Researcher: The target, a bacterial DUF6935 domain-containing protein, poses a problem of mixed chemistry: its site combines polar backbone, nonpolar side chains and charges, and a binder must compensate for any water it strips from the polar groups.

The target sequence is: MQWNKEMNAGNQFWQVVFDELPTTLDVLRGLPQANLQEPYYAAALLIPALCHWSANKNVALDIINYLKGPHAVSIREIQFVDERLQGKAYLPFSYFEGATPENGYEPSRPFIVKIFIVPTSFNEAGYAKLYLKSSGADSPRPVQLRKKTSSGEWFLWEQMLLSEIRPPVSADPWQ

The starting minibinder, 76 residues long, is: EKLSKEDGIRLVYRNEDGYKIFAEPANEKGDEPLFFVSDPNGNFLVIAIKFDSPDSFDEDDEEFFEELLEEYLKAQ

Structure prediction before any mutation:
Amino acid sequence: MQWNKEMNAGNQFWQVVFDELPTTLDVLRGLPQANLQEPYYAAALLIPALCHWSANKNVALDIINYLKGPHAVSIREIQFVDERLQGKAYLPFSYFEGATPENGYEPSRPFIVKIFIVPTSFNEAGYAKLYLKSSGADSPRPVQLRKKTSSGEWFLWEQMLLSEIRPPVSADPWQ
Amino acid sequence: EKLSKEDGIRLVYRNEDGYKIFAEPANEKGDEPLFFVSDPNGNFLVIAIKFDSPDSFDEDDEEFFEELLEEYLKAQ
């Protein structure tokens, strides 16, 4: 095998910290982390939003629509998340530090989301592809943000966070 | 479907020290495969590599991944 390479290696992540999970969109918008000028904040805020989906879907939708900006969530997107989270309220919590299948995905305090920025994250102009790690998956999961040129704000474009996340150990029939 | 791109990131290498390499193939907008190195503690690292040969990538090539990991670790 013949290859030319440019190696861009290293730990390139941001930690986004929540002392408490926001209970409403208004609470979320008051946080310093609710800063859409950076793509890693937009990506991280999606986790608290999804954590509300199963018990407080209107709160989750309010936050997700804020994160999507010009592109309000569609009925098809709602149905997709409904299907992926059916019986899986634990799933979005798996992205917080300290949450593991063994402890029922109970996060550490404070709540911390790690956002990985990779050398190719900004290869497509106006887009950012960032990665999150769930303790219930072996491989990272991408989130894509799209920049609104006039404001410099980054909005949620696509997410692949809900696929193939292992259930907690207590719910695994083979454990 | 387009929402099921999970199959794009696969384990391609592991060693006795607990390092793992995951690979995401290049998509239409990215020309290079993306490799994620996981250390024994579970920290993810990233190496972007360009290949200048049409068939320069073989995810079953253990020697390629050993060299990739060694080069990565030297750059730390």

Modeller: All the structures and outcomes here are computed predictions, and none is an experimental measurement. Each step is compared with the working design, meaning the best so far. Initially that is the starting binder, which has no reliable placement on the target.

Researcher: Could E24A in the binder's second strand, with L68S in its helix, boost binding?

Modeller: Neither original residue has contacts I can trust. No, the pair likely reduces binding. The variant's placement is also uncertain, so contacts cannot explain the decline.

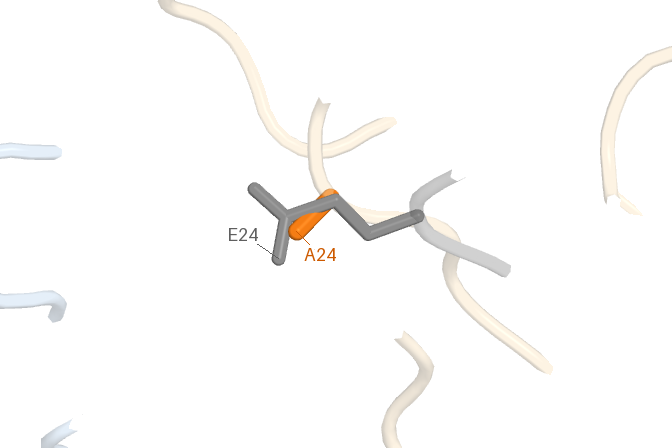
E24A, with no target residue near enough to draw; close-ups show the old side chain in gray, the new one in orange and target residues in blue. The close-ups each come from a single predicted structure, whose polar contacts are dashed; some don't hold up in repeat predictions, and the text doesn't count them.

Researcher: True or false: V46A, at a fourth-strand valine with no known partners yet, changes binding very little.

Modeller: False; predicted binding deteriorates. Alanine trims the side chain, but without a dependable pose I cannot say why that matters.

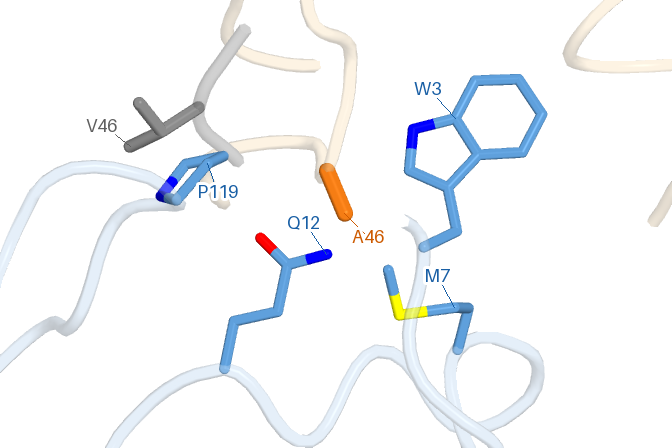
V46A, with target Trp3, Met7, Gln12 and Pro119.

Researcher: Is the binder worse if that same valine takes a charge, through V46E?

Modeller: Yes, it is predicted to bind worse, again without a settled pose. Valine favors strands more than glutamate or alanine does, which might contribute in this background.

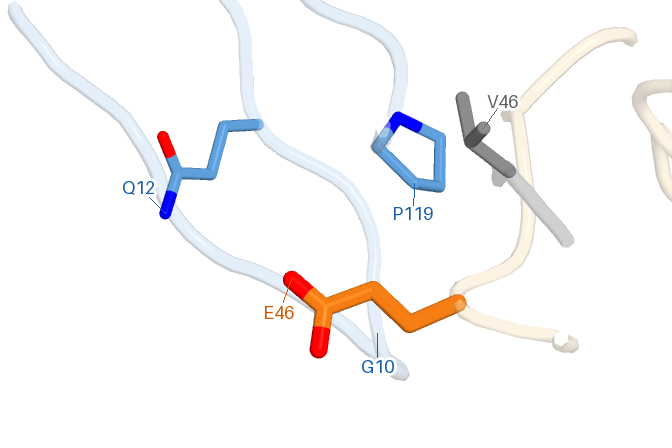
V46E, with target Gly10, Gln12 and Pro119.

Researcher: For deciding what to keep, should F44Y, in the same strand, bind worse than the working design?

Modeller: The partners of Phe44 are unknown at this stage. Yes, it should bind worse. The variant is not reliably docked either, leaving the added hydroxyl's cost unexplained.

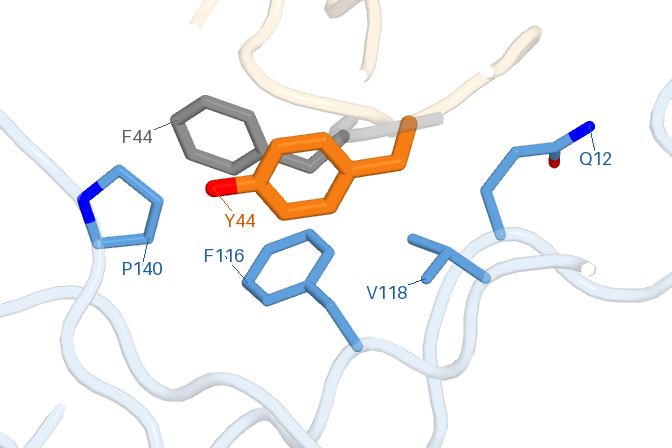
F44Y, with target Gln12, Phe116, Val118 and Pro140.

Researcher: If we introduce E63D in the helix, where Glu63 has no assignable contacts, should we expect improvement?

Modeller: Yes, improvement is expected, and E63D enters the working design. A credible pose now appears, although Asp63 makes no consistent contact with the target. The shorter side chain presumably acts indirectly.

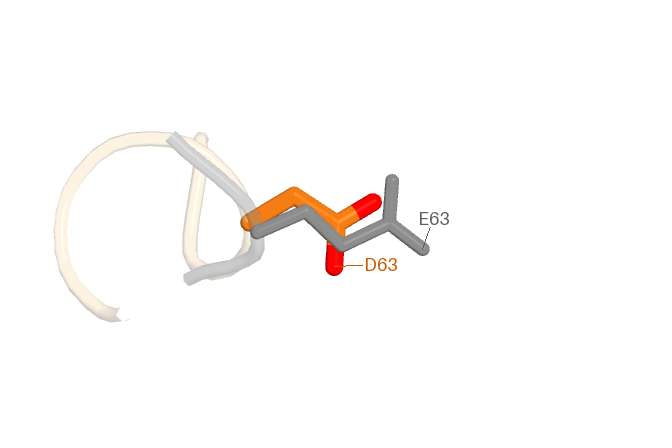
E63D, with no target residue within drawing range.

Researcher: Could I49Y together with F57M strengthen binding?

Modeller: Binder Ile49, in the fourth strand, rests against target Met7, and Phe57, in a loop, against target Met1. No, the pair likely weakens binding. Tyr49 meets target Trp3 and Lys5 instead, while Met57 has no stable partner. Losing the methionine contacts may outweigh new packing elsewhere, but I cannot separate the mutations.

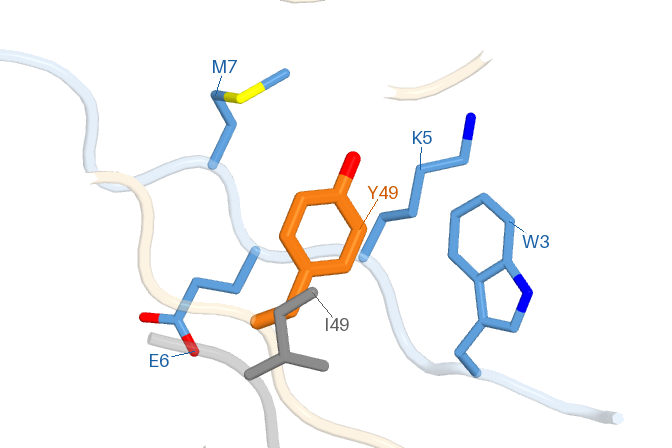
I49Y, with target Trp3, Lys5, Glu6 and Met7.

Researcher: Binder Asp52, in a loop, only grazes target Gln2 and Asn4. True or false: D52G makes little difference.

Modeller: False; modelled binding deteriorates. Gly52 holds no contact, the pose shifts, and binder Ile49 and Phe51 leave target Met7 and Trp3, respectively. Glycine's flexibility may loosen the end of the neighboring strand.

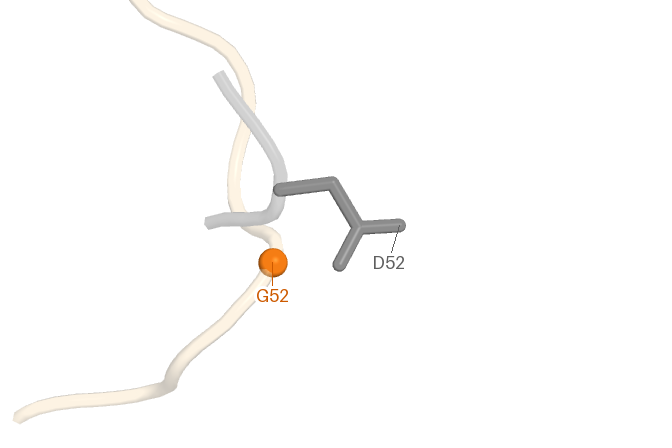
D52G, with no target residue close enough to show.

Researcher: Is the binder worse after K50S?

Modeller: Binder Lys50 makes a backbone-to-backbone hydrogen bond with target Glu6. Yes, predicted binding is far worse, and the pose becomes unreliable. Serine offers the same backbone groups, so the side chain probably matters too, perhaps through its length or charge.

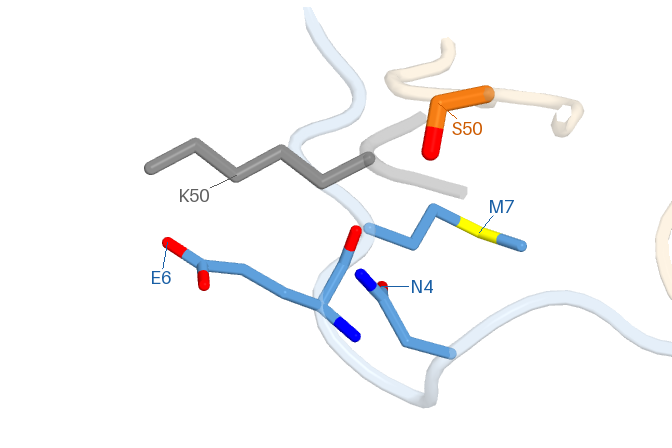
K50S, with target Asn4, Glu6 and Met7.

Researcher: Should K50L, at that same position opposite target Glu6, bind worse than the working design?

Modeller: Yes, far worse in the prediction, with no trustworthy placement. Both a small polar residue and a larger nonpolar one fall short. Lysine's positive charge may suit the acidic neighbor, although no salt bridge is modelled.

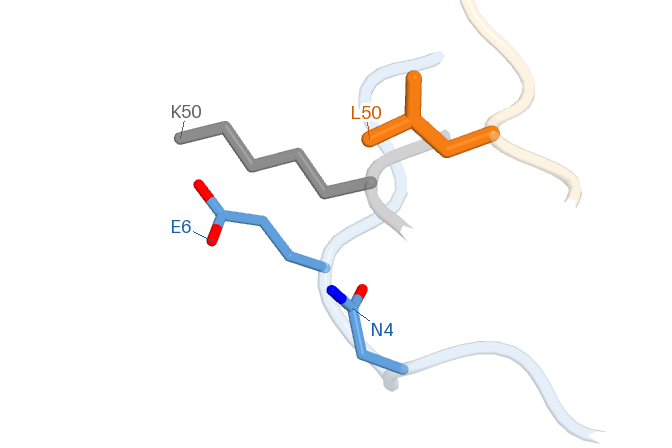
K50L, with target Asn4 and Glu6.

Researcher: If we introduce L45K and D61T, should the binder improve?

Modeller: Binder Leu45 lies against target Ala9 and Gly10, while Asp61, in the helix, just brushes target Met1. No, expect a decline. The docking becomes uncertain. Lysine may suit that small, uncharged patch poorly, though threonine could also unsettle the helix.

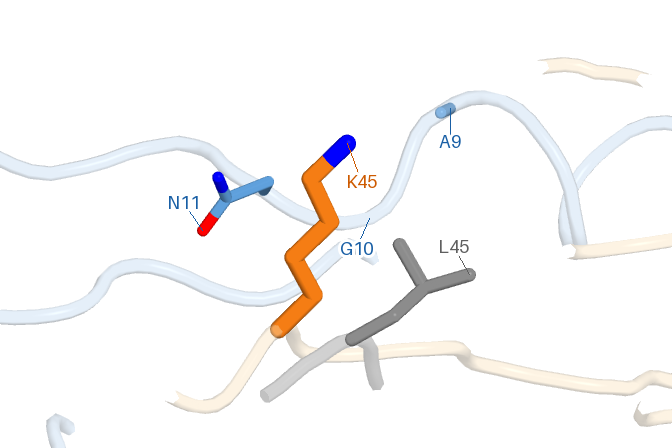
L45K, with target Ala9, Gly10 and Asn11.

Researcher: Could I9V combined with F44Y boost binding?

Modeller: Binder Ile9, in a loop, skims target Tyr131, Ser139, Pro140 and Pro142. Phe44 now nestles against target Phe116, Lys133 and Pro140. No, binding likely falls, and the pose is no longer dependable. Both variants carrying Tyr44 decline, suggesting that a hydroxyl is unwelcome there, though I9V may contribute.

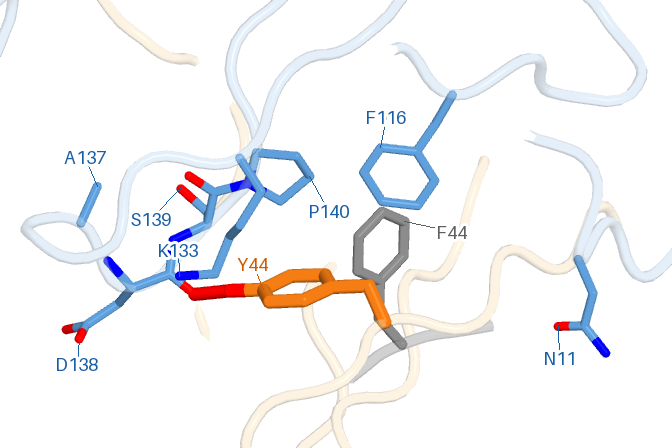
F44Y, with target residues including Phe116, Lys133 and Pro140.

Researcher: True or false: F57E, replacing the binder ring that touches target Met1, changes binding very little.

Modeller: False; predicted binding improves, and F57E is kept. Glu57 has no lasting target contact, but binder Asp52 gains a backbone hydrogen bond with target Asn4, and Phe64 reaches target Lys5. A water-friendly loop residue may let the backbone pairing extend. That apparently outweighs lost contacts with target Trp3 and Asn123, and Asp52 approaching the like charge of target Glu6.

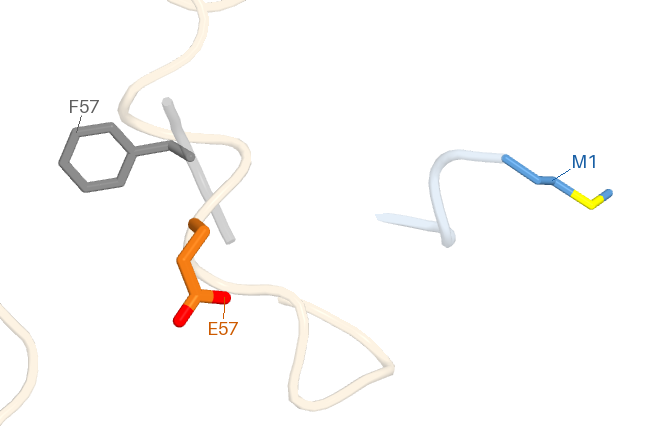
F57E, with target Met1.

Researcher: Is the binder worse after L34N and F44K?

Modeller: Binder Leu34, in the third strand, contacts target Thr120 and Tyr131, and Phe44 covers target Phe116, Lys133 and Pro140. Yes, it is predicted to bind far worse, with no convincing pose. Both mutations put polar groups where nonpolar ones pack, a plausible cause, but their shares are unknown.

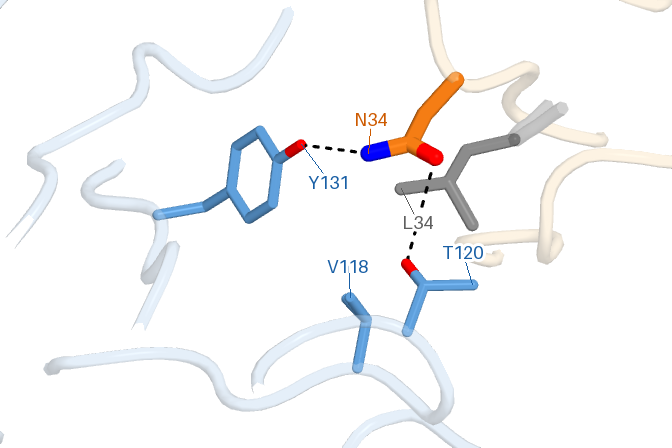
L34N, with target Val118, Thr120 and Tyr131.

Researcher: In choosing what to keep, should I expect K5N with A48V to bind worse?

Modeller: Binder Lys5, in a loop, leans on target Met160. Ala48 pairs its backbone with target Asn8 and touches Pro119. Yes, expect much weaker binding. Asn5 scarcely reaches Met160, while Val48 contacts target Pro119 and Thr120 but lacks the backbone bond. Binder Ile47 also leaves target Ala9. The branched valine may wedge the strands apart, although K5N could share the blame.

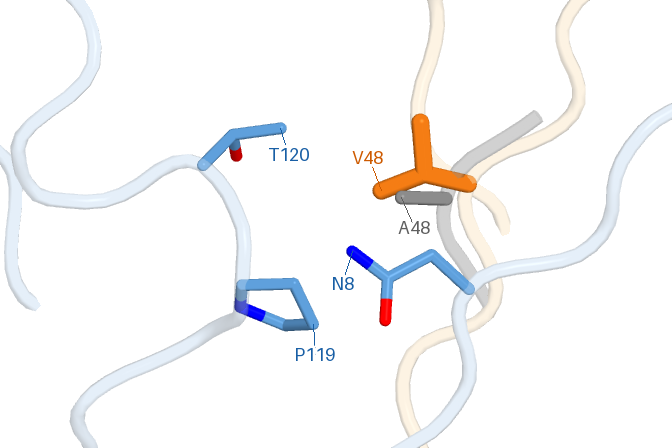
A48V, with target Asn8, Pro119 and Thr120.

Researcher: If we introduce V46A into the present working design, should we expect improvement?

Modeller: Binder Val46 now hydrogen-bonds through its backbone to target Gly10 and Asn11, and sits against Asn11 and Val118. Yes, improvement is expected, and V46A is carried forward. Alanine keeps both bonds and the Val118 contact. Binder Phe44 gains a backbone hydrogen bond to target Asn11, and Leu34 trades target Thr120 for Val118, though Lys29 loses its salt bridge to target Glu124. A smaller residue may allow closer seating. The same mutation hurts the starting design, so its benefit seems to depend on E63D, F57E or both.

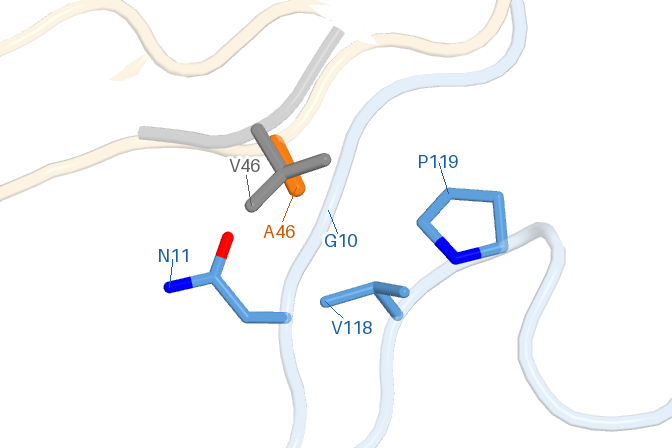
V46A, with target Gly10, Asn11, Val118 and Pro119.

Researcher: Could S38M together with F64L strengthen binding?

Modeller: Binder Ser38, in the third strand, has no regular target partner, and Phe64, in the helix, touches target Lys5. No, the pair likely reduces binding sharply. No reliable pose remains to show why.

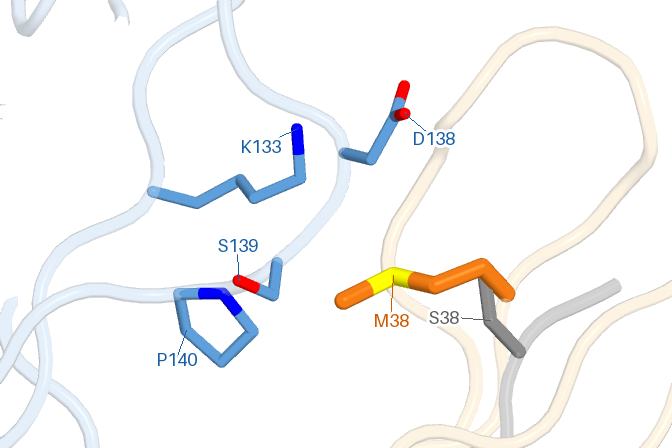
S38M, with target Lys133, Asp138, Ser139 and Pro140.

Researcher: True or false: F64L alone, at that contact with target Lys5, changes binding very little.

Modeller: True; predicted binding is about level, and the working design retains Phe64. Leucine still meets target Lys5, so the contact seems not to require a ring. F64L alone therefore cannot explain the previous drop.

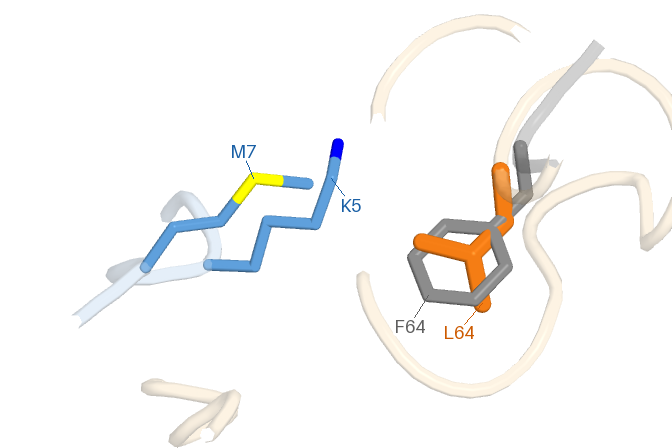
F64L, with target Lys5 and Met7.

Researcher: Is the binder worse after P33L with S38M, at two third-strand positions that lack persistent target contacts?

Modeller: No, it is predicted to bind better, and both mutations are kept. Met38 settles against target Lys133 and Pro140, while Leu33 finds no steady partner. Binder Ala26 gains contact with target Thr120, although Lys20 loses its salt bridge to target Asp138, and Glu67 and Leu68 leave target Met7. Methionine's flexible, nonpolar chain plausibly suits the proline ring and lysine's hydrocarbon stem. Still, neither mutation is isolated, and S38M fares badly alongside F64L, so context appears to matter.

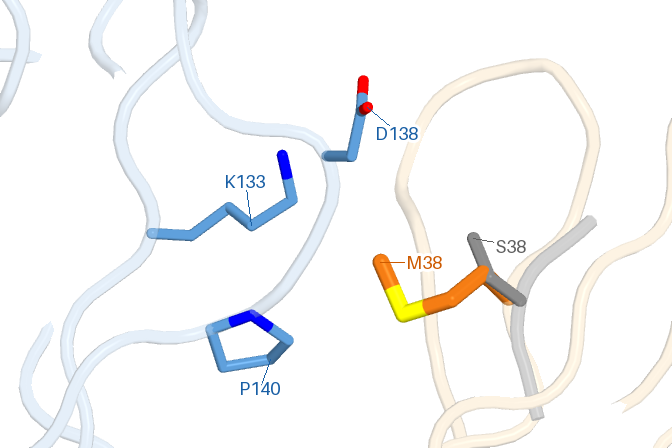
S38M, with target Lys133, Asp138 and Pro140.

Researcher: Which design is best overall?

Modeller: The one carrying P33L, S38M, V46A, F57E and E63D. It is predicted to bind far better than the start, with a confidently modelled interface.

Its sequence is: EKLSKEDGIRLVYRNEDGYKIFAEPANEKGDELLFFVMDPNGNFLAIAIKFDSPDSEDEDDEDFFEELLEEYLKAQ

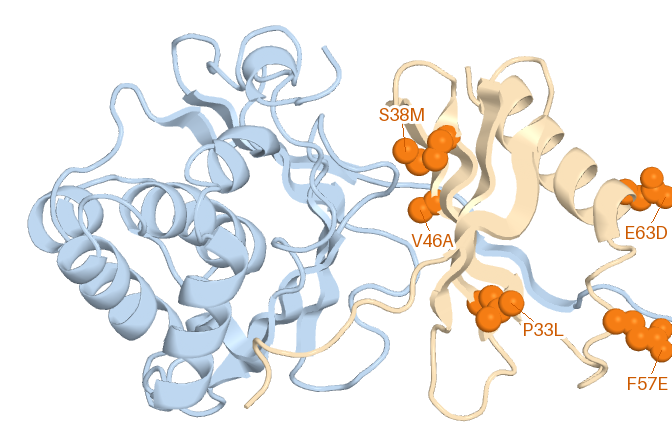
The whole final complex, with the target pale blue, the binder pale orange and side chains that differ from the start as orange spheres.

Researcher: What does this target want from a binder?

Modeller: The predictions favor a strand that pairs with the target's backbone: binder Ala46, Ala48 and Lys50 bond to target Gly10, Asn8 and Glu6, respectively. In this pose they favor small side chains at 46 and probably 48, and lysine at 50.

They also favor nonpolar packing around that strand. Binder Leu45, Ile47 and Ile49 cover target Gly10, Ala9 and Met7, while binder Phe51 and Phe64 meet target Trp3. Binder Leu34, Phe36, Met38 and Phe44 spread over the target patch containing Phe116, Val118, Tyr131 and Pro140. Salt bridges join binder Lys5, Glu6, Asp7 and Glu24 to target Glu158, Arg84, Arg141 and Lys129, respectively, though no step isolates their value. Away from direct contact, binder Glu57 and Asp63 are preferred.

The predictions argue against serine or leucine at binder position 50, glycine at 52 and tyrosine at 44. Less certainly, because the mutations come in pairs, they disfavor polar replacements at 34, 44 and 45, and extra bulk at 48 and 49. They also favor judging a mutation afresh once the rest of the binder has changed.